# Side-chain changes in a minibinder against an AbiEi antitoxin C-terminal domain-containing protein

The target is an AbiEi antitoxin C-terminal domain-containing protein from Gammaproteobacteria, and the sequence used may cover only one domain of it. The site consists mostly of loops, with small contributions from helix and strand. Nothing here is measured: both the structures and the effects of each change come from structure prediction.

Target sequence: MNTLNRDNLYSHMKAGSVYRREDLLSFSSNLDRDLNTLVEANKLKKPATGLYYKPKKSRFGLLPPTDEALVKGFLHKPFLMYSWNDYNKLGLGLTQLYNKVVVYNSERHEDKKLGNRVFSFKRPNNGFPIKLTKEFLLVDLLNNAKYLTEDVSQLQLKVEKNLSQFDKDLLVKLSAKYGKVATRKYLHAFLGD

Starting binder, 63 residues: QQKKYTEEELKEGLGEWYQEEVAELYQEMKSSGEPFDEEEFLEEKERLAKSYQQYYQYFVENQ

Here is the predicted structure of the unmutated complex.
Amino acid sequence: MNTLNRDNLYSHMKAGSVYRREDLLSFSSNLDRDLNTLVEANKLKKPATGLYYKPKKSRFGLLPPTDEALVKGFLHKPFLMYSWNDYNKLGLGLTQLYNKVVVYNSERHEDKKLGNRVFSFKRPNNGFPIKLTKEFLLVDLLNNAKYLTEDVSQLQLKVEKNLSQFDKDLLVKLSAKYGKVATRKYLHAFLGD
Amino acid sequence: QQKKYTEEELKEGLGEWYQEEVAELYQEMKSSGEPFDEEEFLEEKERLAKSYQQYYQYFVENQ
Repeated sequence: MNTLNRDNLYSHMKAGSVYRREDLLSFSSNLDRDLNTLVEANKLKKPATGLYYKPKKSRFGLLPPTDEALVKGFLHKPFLMYSWNDYNKLGLGLTQLYNKVVVYNSERHEDKKLGNRVFSFKRPNNGFPIKLTKEFLLVDLLNNAKYLTEDVSQLQLKVEKNLSQFDKDLLVKLSAKYGKVATRKYLHAFLGD
Repeated sequence: QQKKYTEEELKEGLGEWYQEEVAELYQEMKSSGEPFDEEEFLEEKERLAKSYQQYYQYFVENQ
């Protein structure tokens, strides 16, 4: 019985973190057996194939992994994550609710279930910004306008009515870099110069 | 038949969790040997606040 390897593996894992199987190889000579034993003992959870989560405790019981922990553990690369419900924070009067969490990244372009949530991983050819800004969200909203339940012309009227809240120079820059053809044409025509 | 925790109990307990995580984050960054990066701290603190909201919703929906 190789309990020392299993104890070393478990003690190396940080509570609240999600790990890929391949990133744990150096901590056990029989990794799959040790991981399976820890899952059976409820010391680890398995939110997806090849992913293992060491639960953090609370006075309400074990905490599930956060979306951030799941995506960070799954990718191990930079990403930009947001919900389409974040469009409602743009000050445009939008109130639609969506079940869509987008993860811009350099590795994957797929829908993937991690834990109890499906993430929409997108690998854009032109990359993605380091930080989520309202100007980027506006460009992204316009890029995705045809997938929203609101009429596009009504959405555009709301954007035009509230454009003064946005940094015009930043919008032009982000539209040029991240805007789809229709978005770039729309913002160029409306912002002028 | 009866919920385990009230919304007030969840807010209090998850609020305590949040404060503990913020304190731990601060100590990790302060003891890192690098100059304290306030912008990075605030960004990580915002991620913790999103986690708080996510946990609150999880427990409200699953009890």

The middle of the site is a target loop running from K56 to T66, which contains the nonpolar residues F60, L63 and P64. The target's acidic D67 and E68 follow it, and its K131 lies in another loop.

The binder meets this surface with two helices. Its Y5, in the N-terminal loop, joins L10 and L14 of helix 1 and F59 of helix 2 around target F60. Binder W17, Y55 and Y58 cover target L63 and P64. Among the binder's polar residues, E21 and E24 pair with target K56, E39 and E43 with K131, and R47 with E68, while Q54 hydrogen-bonds to D67.

Each design is made from the best one so far, called the working design, and is compared with it. The starting binder is the first working design. All changes refer to binder residues.

(1) L10→I ranks about the same as the working design. Isoleucine rests against target F60 from helix 1, as leucine does, and binder Y5 gains a hydrogen bond to the backbone of target R59. The two side chains have the same size and nonpolar character, so the aromatic ring appears to accept either. The change is not kept.

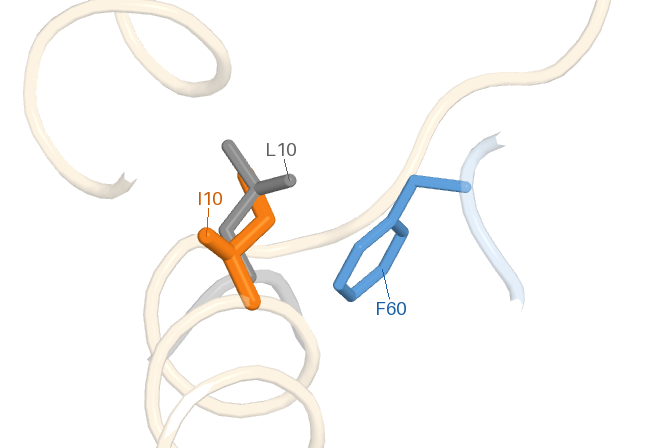
L10→I beside target F60, with the old side chain in gray, the new one in orange and target residues in blue. Here and below, any dashes link polar atoms that lie close in one sampled model; a bond that most other predictions lack is treated as absent in the text.

(2) L10→A + E16→H + E24→D is predicted to bind worse, and the model cannot place this binder reliably. In the working design, these helix 1 residues respectively contact target F60, graze R59 and form a salt bridge with K56. Alanine offers much less surface to the phenyl ring, histidine gives up a negative charge near an arginine, and aspartate shortens the reach toward the lysine. Any of these could contribute, and the set is dropped.

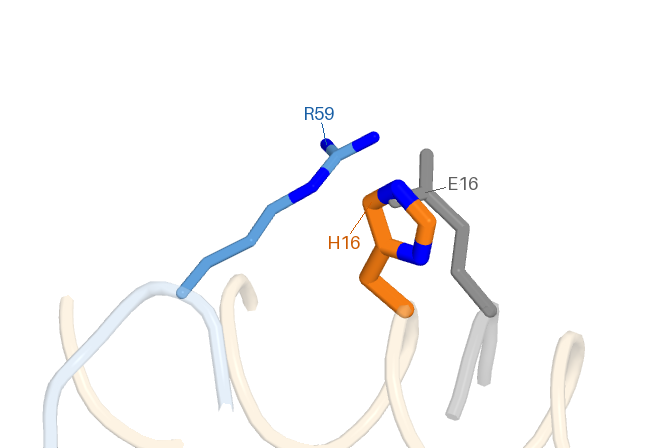
E16→H shown with target R59.

(3) E24→Q leaves the ranking essentially unchanged. The glutamate forms a salt bridge with target K56, whereas the neutral glutamine has no lasting contact with the target. That ion pair therefore seems to add little, perhaps because binder E21 also pairs with K56 in the working design. E24 stays.

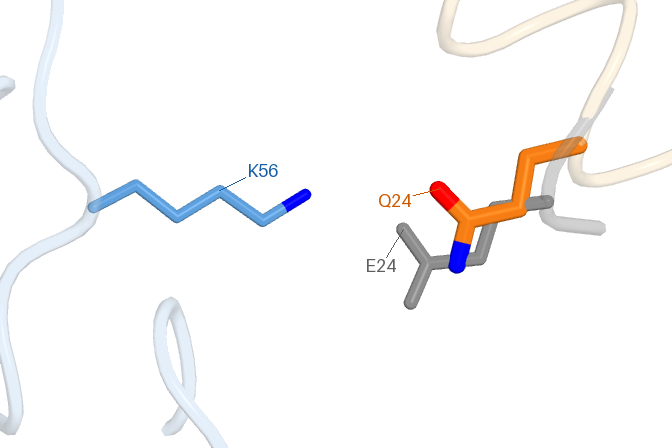
E24→Q shown with target K56.

(4) E8→Q + L10→I + E43→D ranks level with the working design. Position 8 in helix 1 makes no persistent target contact with either side chain. I10 again lies against target F60, and the hydrogen bond from binder Y5 to the R59 backbone reappears. In helix 2, aspartate at 43 preserves the salt bridge to target K131, probably because a flexible lysine can reach a shorter partner. None of the three is adopted.

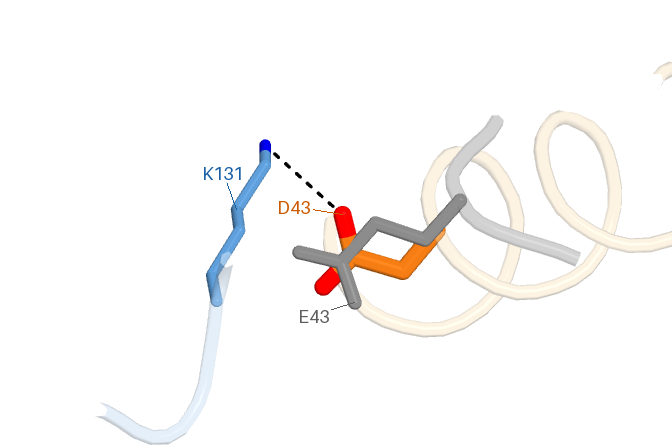
E43→D shown with target K131.

(5) With E12→Q + E21→L + F59→Y, the binder ranks lower and its position on the target becomes uncertain. Beforehand, E12 only brushes target R59, E21 lies along K56 and pairs with its charge, and binder F59 contacts target F60 and L63. The changes remove acids facing a basic loop and add a hydroxyl at a nonpolar contact. Both effects are plausible costs, but they cannot be separated here. The working design stands.

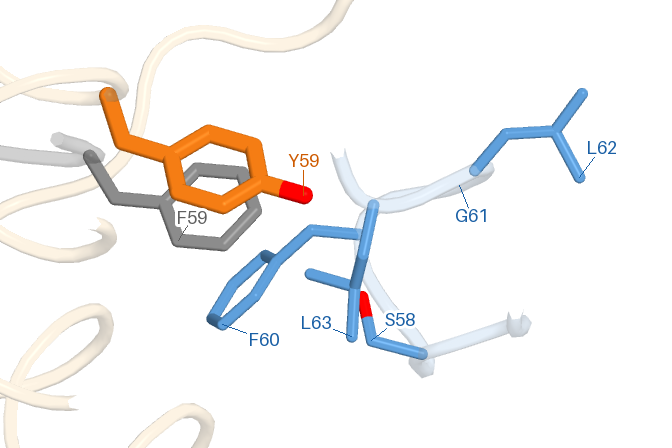
F59→Y shown with target S58, F60, G61, L62 and L63.

(6) L10→E alone is predicted to bind worse, with no dependable placement of the binder. A carboxylate replaces the leucine that sits against target F60, and shielding a charge from water beside a phenyl ring is generally costly. Together with the tolerance of isoleucine, this suggests that position 10 needs a nonpolar side chain. The change is discarded.

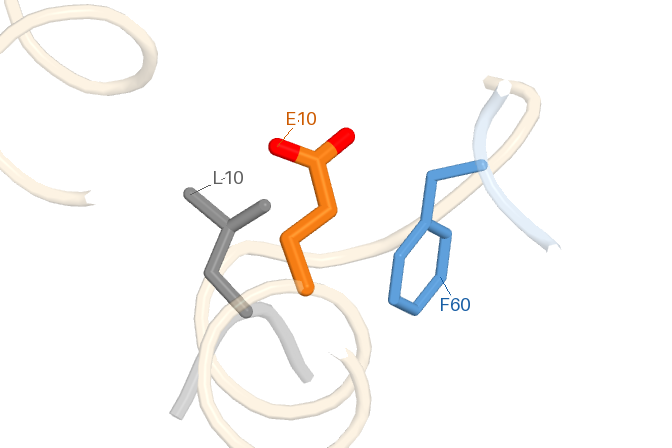
L10→E shown with target F60.

(7) E20→Q + K45→Y + S51→Q ranks lower, and the prediction settles on no clear binding arrangement. Neither E20 in helix 1 nor K45 in helix 2 has a sustained target contact in the working design, while S51 in helix 2 sits against target T66. Glutamine may be too long for the space that serine occupies, although the other two changes could act through the binder's own fold. All three are set aside.

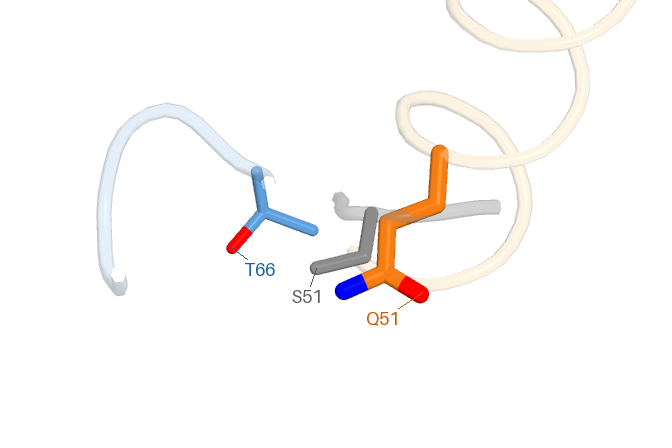
S51→Q shown with target T66.

(8) F59→V is predicted to bind far better. Near the end of helix 2, the phenylalanine touches both F60 and L63 of the target, whereas valine touches only F60. Elsewhere, binder W17 gains contact with target K56, and binder E24 forms a salt bridge with target K14. Since the substituted residue itself touches less of the target, a likely reading is that the bulky ring hinders the fit and a compact nonpolar group lets the helices settle more favorably. This becomes the working design.

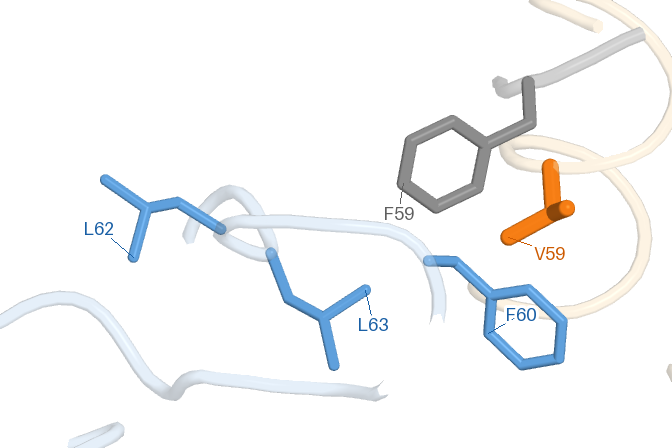
F59→V shown with target F60, L62 and L63.

(9) L14→M + E24→Q + S51→E ranks far lower, leaving no trustworthy model of the complex. In the working design, binder L14 contacts target F60, E24 pairs with target K14, and S51 meets T66. Methionine is nonpolar but more flexible than leucine, and glutamate at 51 adds bulk and negative charge near target E68. E24→Q is harmless in design 3, but the glutamate now has a different partner, so it cannot be ruled out. The set is not retained.

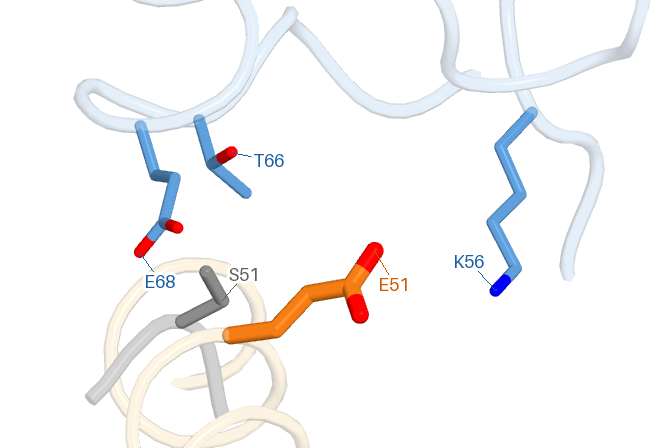
S51→E shown with target K56, T66 and E68.

(10) For L10→I + L14→K + Y55→F, predicted binding is much worse and the binder's location is poorly defined. L10 and L14 both lie against target F60 beforehand, while Y55 in helix 2 spans target L63, P64 and T66 and hydrogen-bonds to the P64 backbone. Isoleucine at 10 is tolerated in earlier designs, so suspicion falls on the others. Lysine brings a charge into the nonpolar cluster, and phenylalanine keeps the bulk of tyrosine without its hydrogen bond. The working design is unchanged.

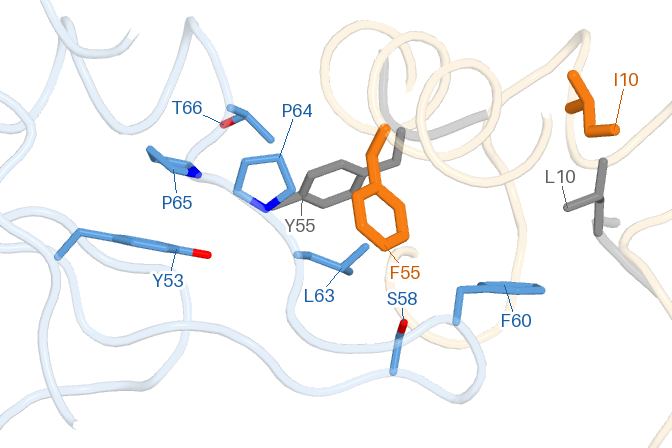
Y55→F + L10→I, overlaid on the earlier design's pose, with target Y53, S58, F60, L63, P64, P65 and T66.

(11) E9→S + Q53→N + V59→A also ranks far lower, and no docking position is well supported. E9 in helix 1 makes only glancing contact with target R59 and F60, Q53 in helix 2 has no regular partner on the target, and V59 rests on F60. Alanine may be too small to maintain that last contact. Serine and asparagine also favor helices less than the residues they replace, so the cause remains open. These changes are dropped.

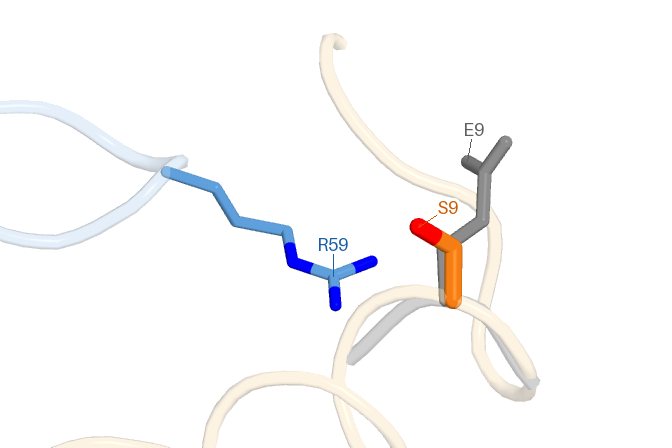
E9→S, overlaid on the earlier design's pose, with target R59.

(12) Q54→E is predicted to bind far worse, and the model no longer finds a convincing complex. The glutamine in helix 2 lies against target T66 and D67 and hydrogen-bonds to both the backbone and the side chain of D67. Glutamate has nearly the same shape, but it cannot donate a side-chain hydrogen bond and it puts a negative charge beside the aspartate. As the only change, it points to a need for the neutral amide here. Q54 stays.

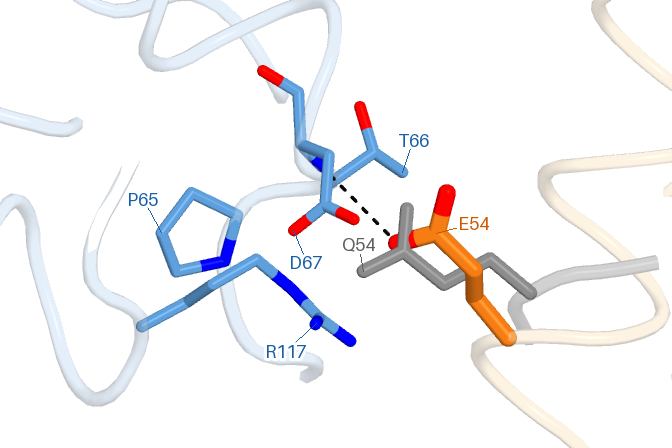
Q54→E shown with target P65, T66, D67 and R117.

(13) L10→I + E43→Q + E46→Q ranks higher. I10 maintains the contact with target F60. In helix 2, E43 by now only skims target I130 and K131, and its glutamine replacement settles against I130. Position 46 goes from a faint contact with K131 to no consistent one, and binder R47 gains contact with target F79. A neutral amide may sit more easily than an acid beside isoleucine, but no single change can be credited. All three enter the working design.

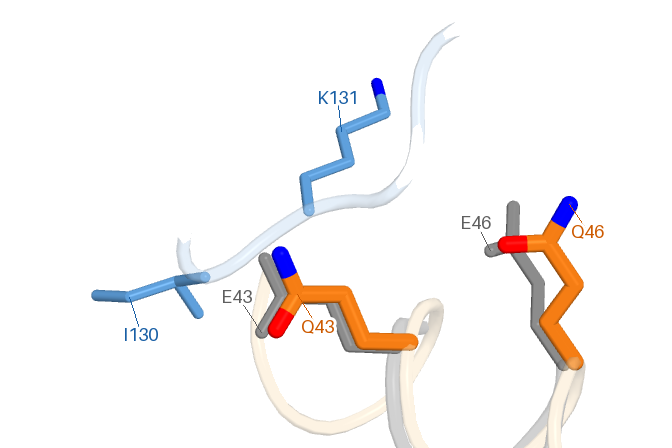
E43→Q + E46→Q shown with target I130 and K131.

(14) W17→M + Q43→E + Y55→L is predicted to bind better. Tryptophan at 17 contacts target K56, while the flexible methionine reaches K56, S58 and L63. Leucine at 55 still covers target L63, P64 and T66, though without the hydrogen bond to the P64 backbone. The restored E43 lies against K131 instead of I130. Binder E12 and E16 lose their salt bridges to target R59, and R47 loses its close packing with F79.

The gain despite these losses suggests that slimmer nonpolar side chains follow the loop better than large rings, although the individual effects are not isolated. The three changes are carried into the working design.

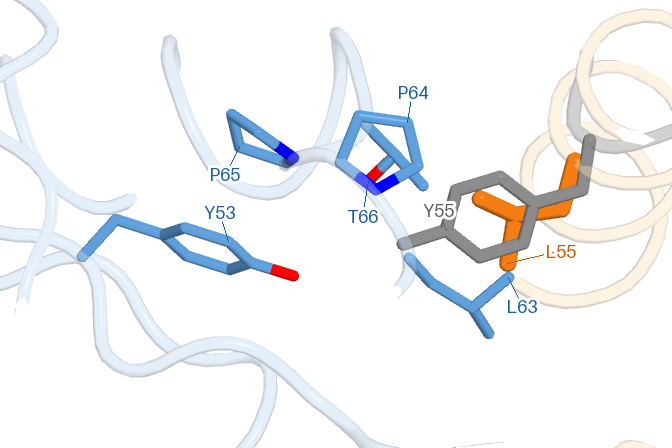
Y55→L shown with target Y53, L63, P64, P65 and T66.

(15) R47→K makes no appreciable difference to the ranking. The arginine in helix 2 contacts target E68, forms a salt bridge with it and hydrogen-bonds to the backbone of F79. Lysine keeps only the contact with E68. The lost polar interactions thus appear dispensable, at least while a long, positive side chain remains. The working design keeps R47.

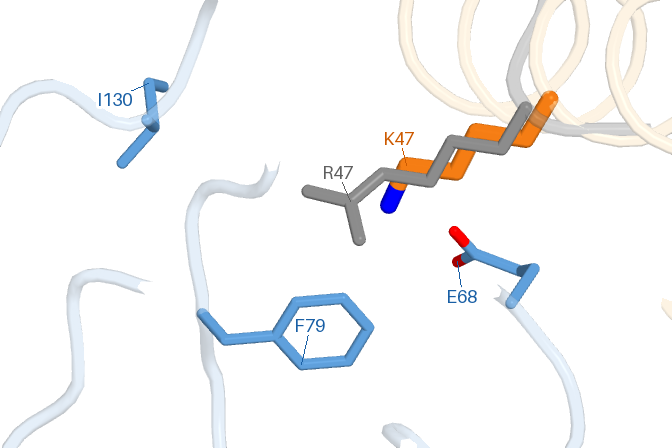
R47→K shown with target E68, F79 and I130.

(16) L55→M ranks lower. Leucine contacts target L63, P64 and T66, whereas methionine gives up P64 and touches K56 instead. The salt bridge between binder E28 and target K14 disappears, as does the hydrogen bond from binder R47 to the F79 backbone. Branched leucine probably fits the surface around the proline better, and the more distant losses suggest a small shift of the whole binder. L55 is retained.

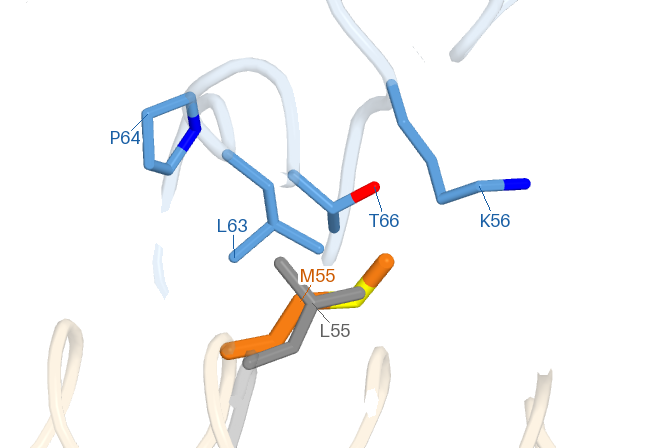
L55→M shown with target K56, L63, P64 and T66.

(17) E9→K + L55→M + Y58→F is predicted to bind far worse. M55 again exchanges target P64 for K56, with the same losses at binder E28 and R47, and binder Q54 also loses its close packing against target D67. Phenylalanine at 58 contacts P64 just as tyrosine does. Lysine at 9 still grazes target F60 but no longer R59, whose positive charge may repel it. The drop exceeds that of L55→M alone, which implicates one or both of the other changes without distinguishing them. The set is discarded.

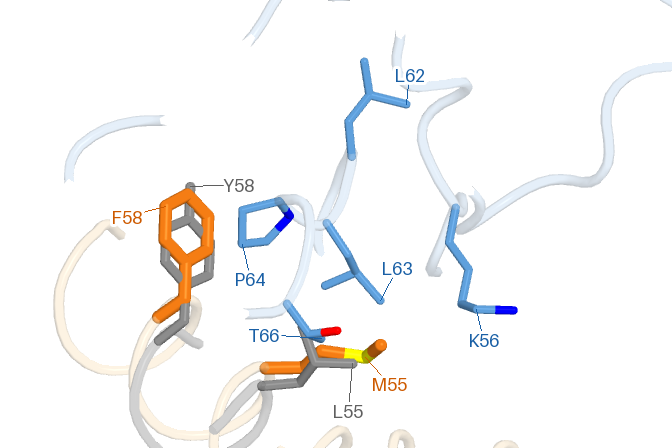
L55→M + Y58→F shown with target K56, L62, L63, P64 and T66.

The best design overall is design 14, which differs from the start by L10→I + W17→M + E46→Q + Y55→L + F59→V. It ranks far higher than the starting binder, and its interface is modelled with confidence.

Final binder: QQKKYTEEEIKEGLGEMYQEEVAELYQEMKSSGEPFDEEEFLEEKQRLAKSYQQLYQYVVENQ

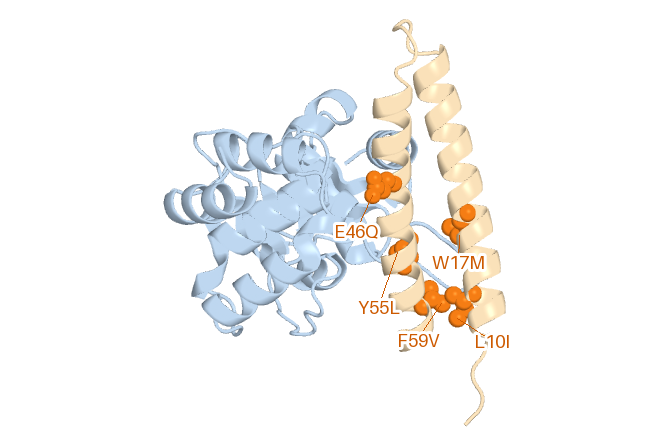
The whole final complex, with the target in pale blue, the binder in pale orange and the side chains that differ from the start as orange spheres.

Against this target, the predictions favor a close nonpolar fit around the loop bearing F60, L63 and P64. Binder Y5, I10, L14 and V59 surround target F60. Position 10 accepts leucine or isoleucine, and position 59 does much better with valine than with phenylalanine. Binder M17, L55 and Y58 cover the neighboring stretch of the loop, with leucine preferred to methionine at 55.

Beside that patch, the predictions favor glutamine at binder position 54 to hydrogen-bond with target D67. They may also favor a small residue at 51 against T66, although larger ones are tested only in combination. The peripheral charges look more forgiving: position 47 takes arginine or lysine near target E68, and several salt bridges are lost without a fall in rank.

The clearest things to avoid are an acid at binder position 10 or 54, phenylalanine at 59 and methionine at 55. Lysine at 9 or 14 and alanine at 10 or 59 are also suspect, but only on the evidence of combined changes.